A methionine, with its flexible, sulfur-bearing side chain, lay among the helices of this site, close to aliphatic residues, aspartates and a lysine. The target was a DUF86 domain-containing protein from the Patescibacteria group, possibly a single domain of it, and the binder was a nanobody. Structures and outcomes alike were computed, not measured, with each effect judged by comparing modelled interfaces.

Target: MKKDVFVFFEHILDSIEKVEQYLAGKKKDEFVSSDILQDALVRRLEIIGEATRNIPESARIRYPNVPWQDISDMRNKLIHEYFIVDLDVVWNVIETDLPVLKRQILEILRAERTT

Starting nanobody: QVQLQESGGGLVQAGGSLTLSCAVSGLTSSIRAVGWFRQAPGKEREFVAAINWDDGSTYYTDSVKGRFTISRDNAKNTVFLQMNSLKPEDTAVYYCAAKPFSLYLDYSDPETYNYWGQGTQVTVSS

Predicted starting complex, target first:
């Protein structure tokens, strides 16, 4: 796998880890009441989507269980008409989806480094 | 932020047909899928069918394959469950449910659906 493709996987992992740091010890109510936290978390999800858009099709085909298109489209799913952020979707992605994605990215990085 | 209202339930004889409707309103752009679940007395809710809101793909539990069809009227944000060849075992309260956007999909797990209708009774007499 090309060197620059590893960088995009590492950007995804770094952004997931930053989400975890920003939310350490916080509940959904704290997220809903904090504009700064909302902005920071939405920005991290957008970075994950952008990094994913830079991953070439050849890498995507090797790992078909990763939902590449949905990750790439994440901004469009988080921000509705009139630029409203759907906080329930943001929270759901963070709480239920990011742990799975993190595991998949870690396995990709391990598999590609050992070969 | 999403509301769901079922209609079309009722009493029908075995072998008959019935169409359920689910009107979906609110922030429908945040929906990944709409599904039908059913709950018979003394049983847990079970998955019946789902339709993906983006691409229209459909999913069915094995016991209804070939008899039930889920579809969507995009113009009205209405989901239909066409139930043919009904059996007494299909007797249940049928719930329409909506699943928010997520990266990883399990259409059959009711815990992943955040929005629920009130239910409509379907009774199939022998």
């Amino acid at each position: 796998m090309k060197k620059d493709v590893f960088v995009f996987f590492e950007h995804i992992l770094d952004s997931i880890e930053k989400v975890e740091q920003y939310l350490a010890g916080k509940k959904k109510d704290e997220f809903v009441s904090s504009d700064i936290l909302q902005d920071a978390l939405v920005r991290r999800l957008e970075i994950i989507g952008e990094a994913t858009r830079n991953i070439p099709e050849s890498a995507r085909i090797r790992y078909p269980n990763v939902p590449w298109q949905d990750i790439s489209d994440m901004r469009n799913k988080l921000i509705h008409e009139y630029f409203i952020v759907d906080l329930d979707v943001v929270w759901n992605v963070i709480e239920t989806d990011l742990p799975v994605l993190k595991r998949q990215i870690l396995e990709i990085l391990r598999a590609e480094r050992t070969t | 932020q999403v509301q769901l209202q079922e209609s079309g339930g009722g009493l029908v004889q075995a072998g008959g047909s019935l169409t359920l409707s689910c009107a979906v309103s609110g922030l429908t752009s945040s929906i990944r899928a709409v599904g039908w679940f059913r709950q018979a007395p003394g049983k847990e809710r079970e998955f019946v069918a789902a339709i993906n809101w983006d691409d229209g793909s459909t999913y069915y539990t094995d016991s209804v394959k070939g008899r039930f069809t889920i579809s969507r009227d995009n113009a009205k944000n209405t989901v239909f469950l066409q139930m043919n060849s009904l059996k007494p075992e299909d007797t249940a309260v049928y719930y329409c449910a909506a699943k928010p956007f997520s990266l990883y999909l399990d259409y059959s797990d009711p815990e992943t659906y955040n929005y629920w209708g009130q239910g409509t009774q379907v009774t199939v007499s022998s």

Residues were numbered sequentially along each chain, not by an antibody scheme. Every swap was made in the nanobody, and each variant was compared with the parent, the best design up to that point.

## Variant 1

F101→W changed a CDR3 residue that rested against target D70, K77, V89 and V93. The swap was predicted to stabilize the complex and was carried forward. Tryptophan kept those contacts and the backbone hydrogen bond to target N92, and it also reached target M74. Its larger ring probably covered this partly hydrophobic surface more fully.

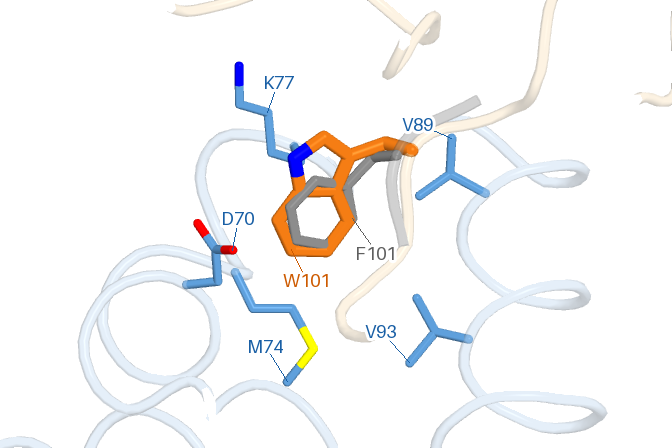
F101→W beside target D70, M74, K77, V89 and V93, with the old side chain gray, the new one orange and target residues blue. Here and below, any dashes link polar atoms that lie close in one sampled model; the text counts only contacts that most of the models share.

## Variant 2

In D54→W/L103→D/Y104→F, CDR2's D54 had formed a salt bridge with target K77. In CDR3, L103 had touched target D70, I71, M74 and D97, while Y104 had met target P67, D97, V100, L101 and Q104. A large loss was predicted, and no reliable pose emerged. An aspartate between two target aspartates was a plausible liability, but the swaps could not be separated.

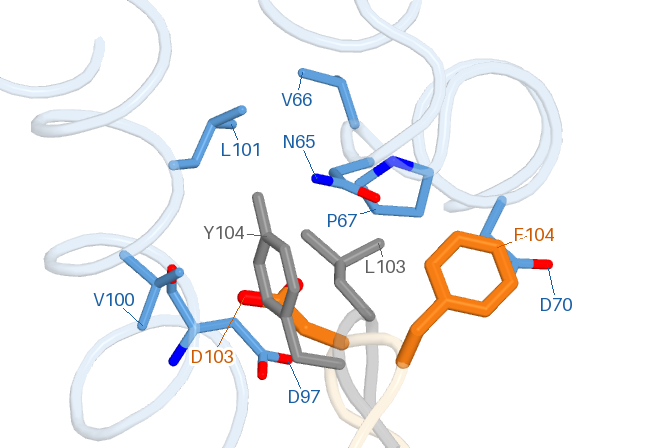
L103→D/Y104→F overlaid on the parent's pose, near target P67, D70, D97 and V100.

## Variant 3

S29→D/N114→H replaced a CDR1 serine hydrogen-bonded to target H80 and a CDR3 asparagine with no steady contact. The modelled interface improved, and both swaps entered the parent. D29 only grazed target K77 and H80, whereas H114 hydrogen-bonded to target D88 and lay against N92. The histidine seemed the likelier contributor, although it was not tested alone.

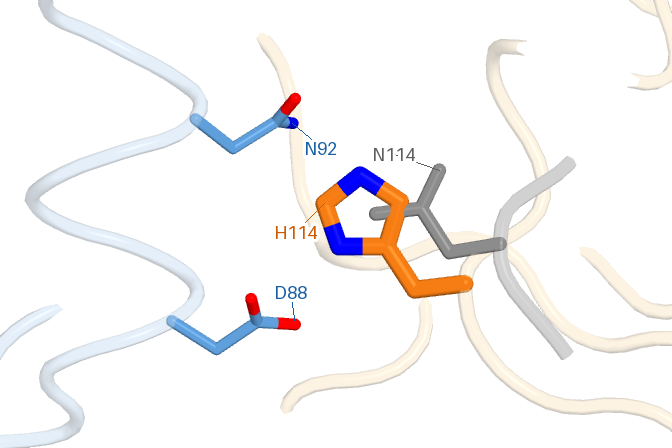
N114→H beside target D88 and N92.

## Variant 4

W101→F/S108→Y/H114→N altered the ring touching target M74, a CDR3 serine without stable contacts, and the partner of target D88. This was predicted to impair binding severely. F101 fell short of M74, N114 merely brushed D88, and Y108 found no partner. The two weakened contacts probably accounted for the loss.

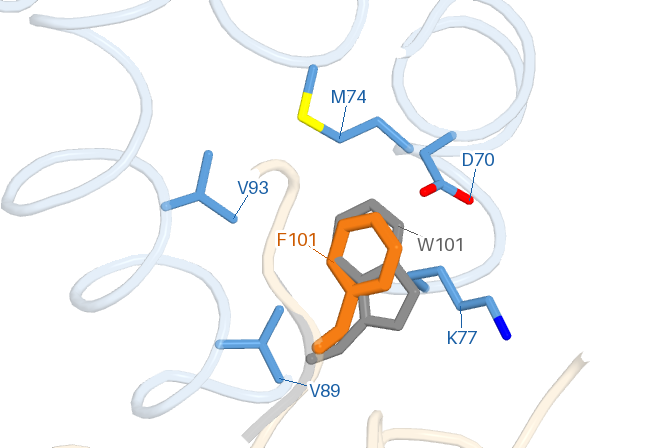
W101→F beside target D70, M74, K77, V89 and V93.

## Variant 5

S108→Y was next made alone, at a position with no steady hold on the target. It was predicted to be neutral and was not kept. Tyrosine made no lasting contact either, which pointed to positions 101 and 114 as the source of the previous loss.

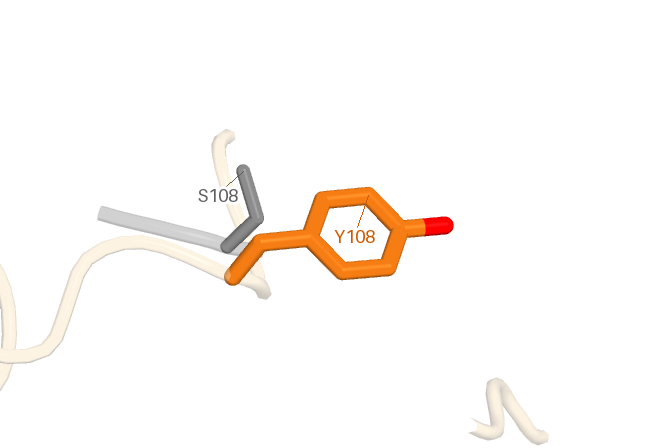
S108→Y, with no target residue close enough to be drawn.

## Variant 6

S30→T/H114→S changed CDR1's hydrogen-bond partner for target D86 and the histidine at target D88 and N92. The modelled interface deteriorated. Threonine preserved the bond and added packing on target H80 and D86, but S114 lost touch with the target, probably because it was too short.

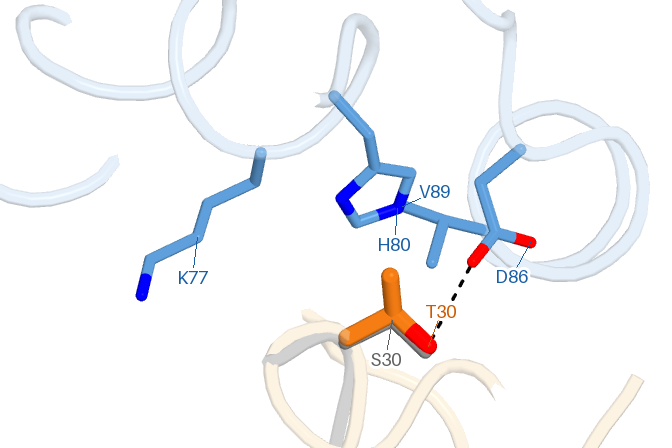
S30→T beside target K77, H80, D86 and V89.

## Variant 7

R32→Y replaced the CDR1 arginine that formed a salt bridge with target D70. The swap was predicted to be deleterious. Tyrosine made no stable contact, suggesting that this aspartate was better served by a long, positively charged side chain than by a neutral ring.

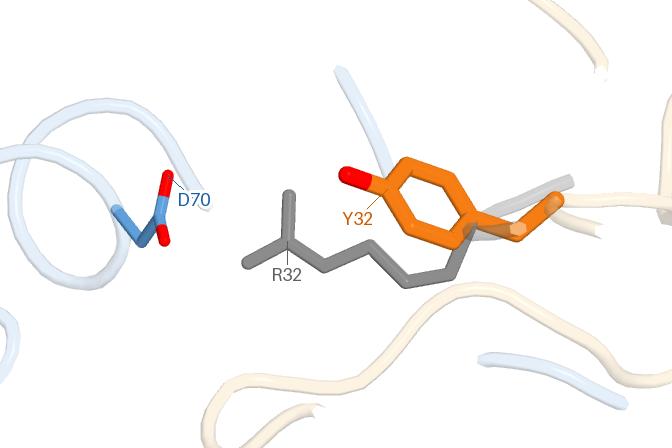
R32→Y beside target D70.

## Variant 8

L27→V/K99→G/L105→P changed a CDR1 leucine that skimmed target D86 and two CDR3 residues without steady contacts. The result was a predicted gain, and this became the parent. V27 settled against target H80, while G99 and P105 stayed out of contact. Binder P100 gained target D88, and binder L103 exchanged target M74 for P67. Glycine and proline may have adjusted the loop's shape, but no single swap could be credited.

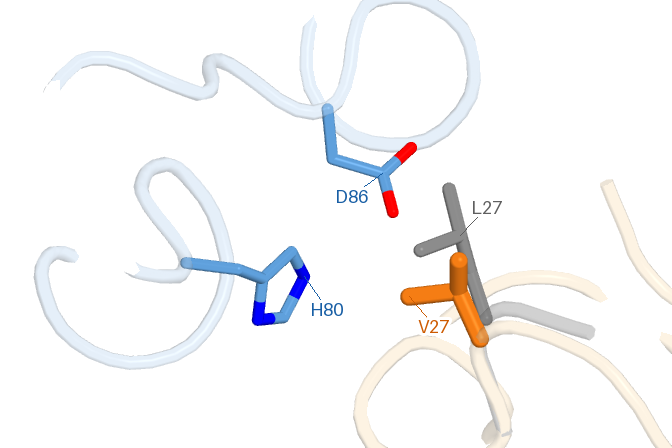
L27→V beside target H80 and D86.

## Variant 9

D106→Q/H114→N replaced a CDR3 aspartate with no regular target partner and the histidine bonded to target D88. The pair was predicted to destabilize the complex greatly, leaving no trustworthy pose. This fitted the earlier losses on replacing H114, though D106 might also have supported the loop.

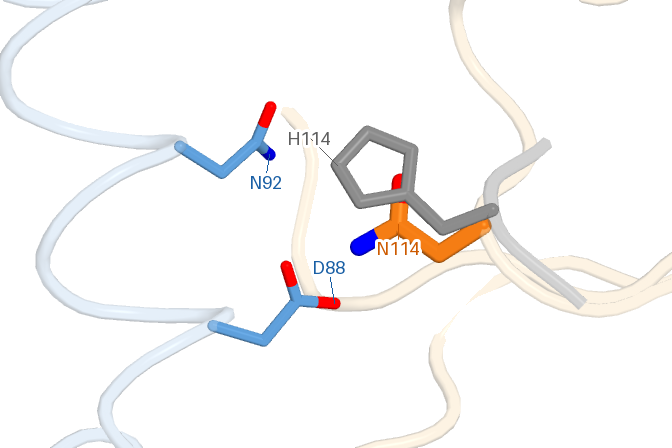
H114→N overlaid on the parent's pose, near target D88 and N92.

## Variant 10

R32→I/Y104→G changed the arginine paired with target D70 and the tyrosine that spanned target P67, V100 and L101 and hydrogen-bonded to Q104. The modelled interface deteriorated sharply, and the nanobody could not be placed with confidence. Isoleucine offered no charge and glycine no side chain, so two anchors were probably lost together.

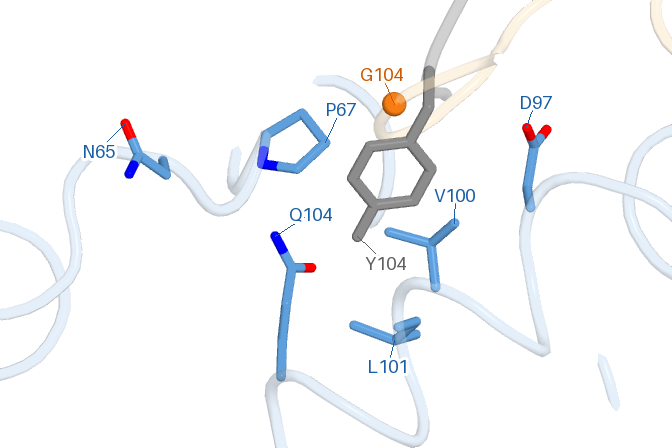
Y104→G near target P67, D97, V100, L101 and Q104.

## Variant 11

S30→Y put a ring where serine had hydrogen-bonded to target D86. A loss was predicted. Tyrosine leaned on target K77 and H80 without that bond, and binder V27, P100 and L103 each lost a contact. Its bulk may have nudged the nanobody out of position.

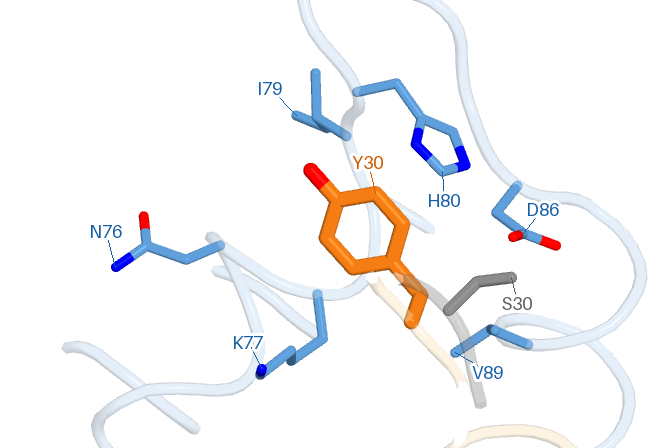
S30→Y beside target K77, H80 and D86.

## Variant 12

V27→Q/S30→K replaced the CDR1 residues touching target H80 and D86, respectively. The pair was predicted to leave binding about the same and was not adopted. Q27 still met H80. K30 gave up D86 but packed on target K77 and H80 and hydrogen-bonded to the backbone of target N76, while binder D29 gained a backbone hydrogen bond with K77. These new bonds may have offset the lost one.

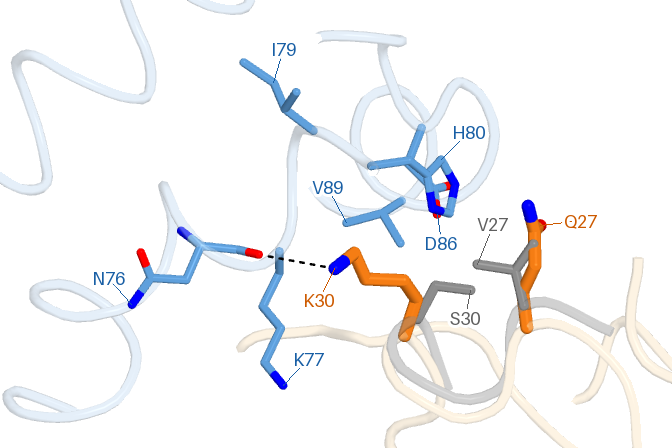
V27→Q/S30→K near target N76, K77, H80 and D86.

## Variant 13

S102→T/Y104→D/H114→A changed a CDR3 serine that grazed target N92 and D97, the tyrosine on the patch around target V100, and the histidine at target D88. The combination was predicted to be strongly deleterious and gave no dependable pose. Aspartate presumably suited neither the hydrophobic patch nor nearby target D97, and alanine's side chain could not hydrogen-bond.

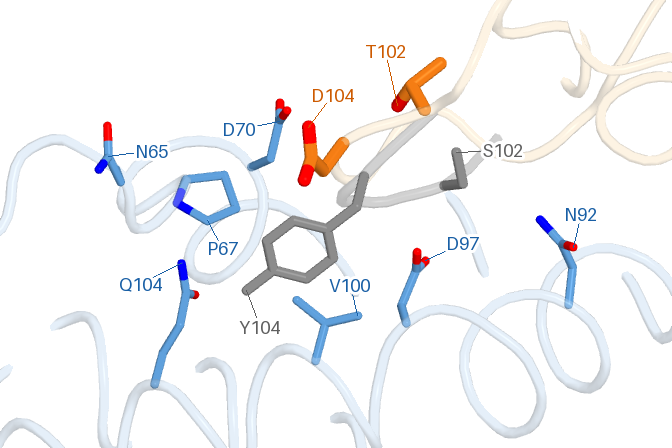
S102→T/Y104→D overlaid on the parent's pose, near target P67, N92, D97 and V100.

## Variant 14

S30→L/L103→Y/Y115→Q replaced the serine bonded to target D86, the leucine against target P67, D70, I71 and D97, and a CDR3 tyrosine bonded to target D88. Binding was predicted to be greatly impaired, and the pose became uncertain. Crowding at 103 or lost hydrogen bonds could each have contributed.

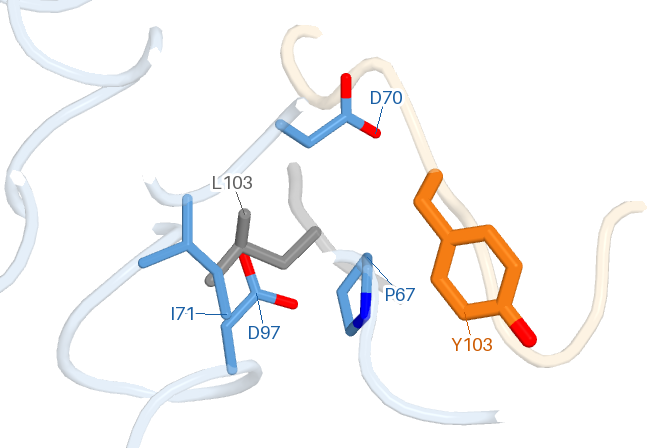
L103→Y overlaid on the parent's pose, near target P67, D70, I71 and D97.

## Variant 15

S30→T, now alone, added a methyl group to the serine bonded to target D86. The predicted effect was neutral, and the parent stood. Threonine kept the bond and packed on target K77, H80 and D86, while binder L103 lost target P67. This tolerance suggested that H114→S had caused the loss in variant 6, although the parent had since changed.

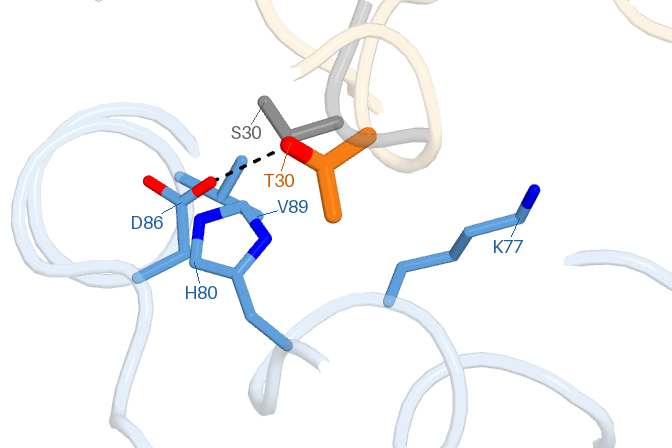
S30→T beside target K77, H80, D86 and V89.

## Variant 16

S102→L enlarged the serine that lightly touched target N92 and D97. It was predicted to destabilize the complex. Leucine packed on both, but binder P100 lost target D88 and N92, and binder V27 lost target H80. A bulky nonpolar group between polar residues may have disturbed the surrounding fit.

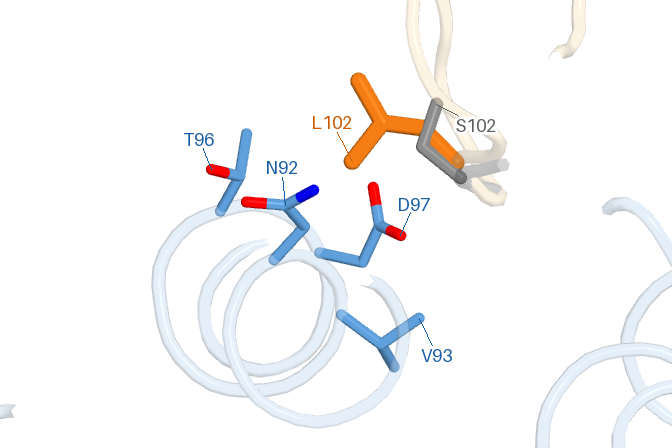
S102→L beside target N92, V93, T96 and D97.

## Variant 17

S102→K/Y104→T changed that same serine and the tyrosine reaching from target P67 to Q104. A large predicted loss followed. K102 formed a salt bridge with target D97 and a hydrogen bond to T96, but T104 retained only its backbone bond to D97. The new polar contacts apparently could not replace the ring's packing, though lysine's bulk might also have hurt.

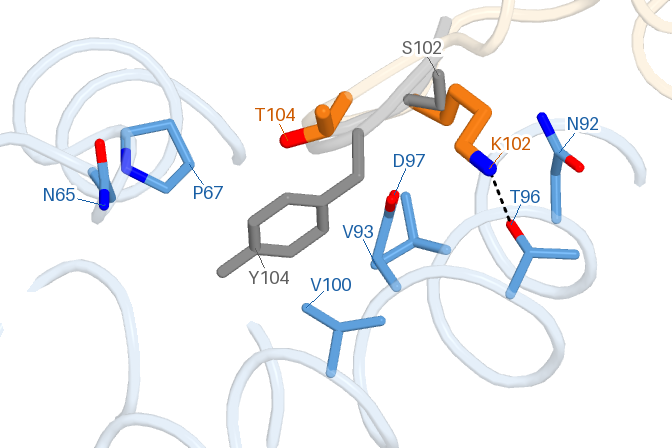
S102→K/Y104→T near target P67, T96, D97 and V100.

## Variant 18

D29→S/W101→F/H114→N restored three starting residues, replacing a marginal contact with target K77 and H80, the ring on target M74, and the bond to target D88. The modelled interface deteriorated greatly. S29 only brushed K77, F101 lost M74 and its backbone bond to target N92, and N114 had no steady partner. As in variant 4, positions 101 and 114 were the likely causes.

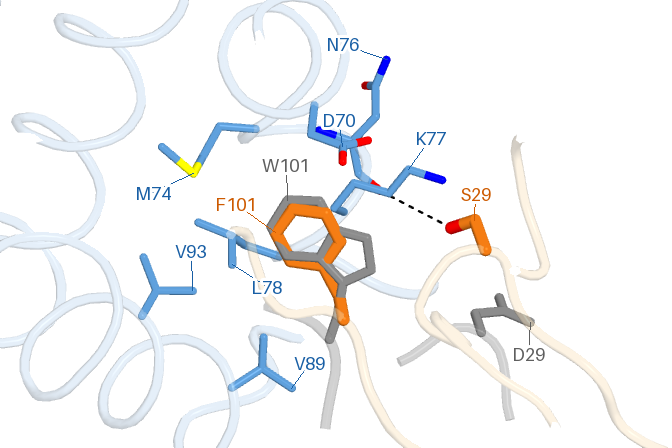
D29→S/W101→F near target D70, M74, K77, V89 and V93.

## What the target favored

The best design was variant 8, carrying L27→V/S29→D/K99→G/F101→W/L105→P/N114→H. Its interface was modelled with confidence and represented a large predicted gain over the start.

Final nanobody: QVQLQESGGGLVQAGGSLTLSCAVSGVTDSIRAVGWFRQAPGKEREFVAAINWDDGSTYYTDSVKGRFTISRDNAKNTVFLQMNSLKPEDTAVYYCAAGPWSLYPDYSDPETYHYWGQGTQVTVSS

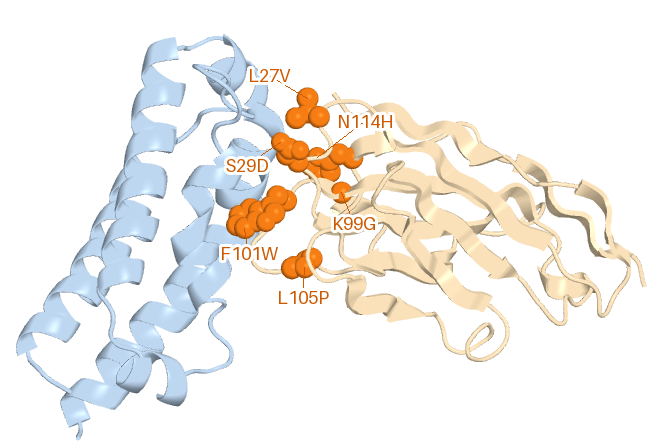
The final complex, with the target pale blue, the nanobody pale orange and side chains that differ from the start as orange spheres.

The predictions favored a hydrophobic CDR3 core: tryptophan at 101 against target M74, V89 and V93, leucine at 103 beside target I71, and tyrosine at 104 across target P67, V100 and L101. Of these, only tryptophan's advantage was shown by a single swap.

Around that core, the models favored polar partners for the target's charges: arginine at 32 for D70, histidine at 114 for D88, and a small hydroxyl side chain at 30 for D86, although lysine at 30 was tolerated alongside glutamine at 27. The binder's D54 and Y115 engaged target K77 and D88, but neither was tested alone.

The predictions argued against tyrosine at 30 or 32, leucine at 102, and combinations that shrank 104 or replaced H114. Extra contacts at one position did not ensure a predicted gain when established ones were lost elsewhere.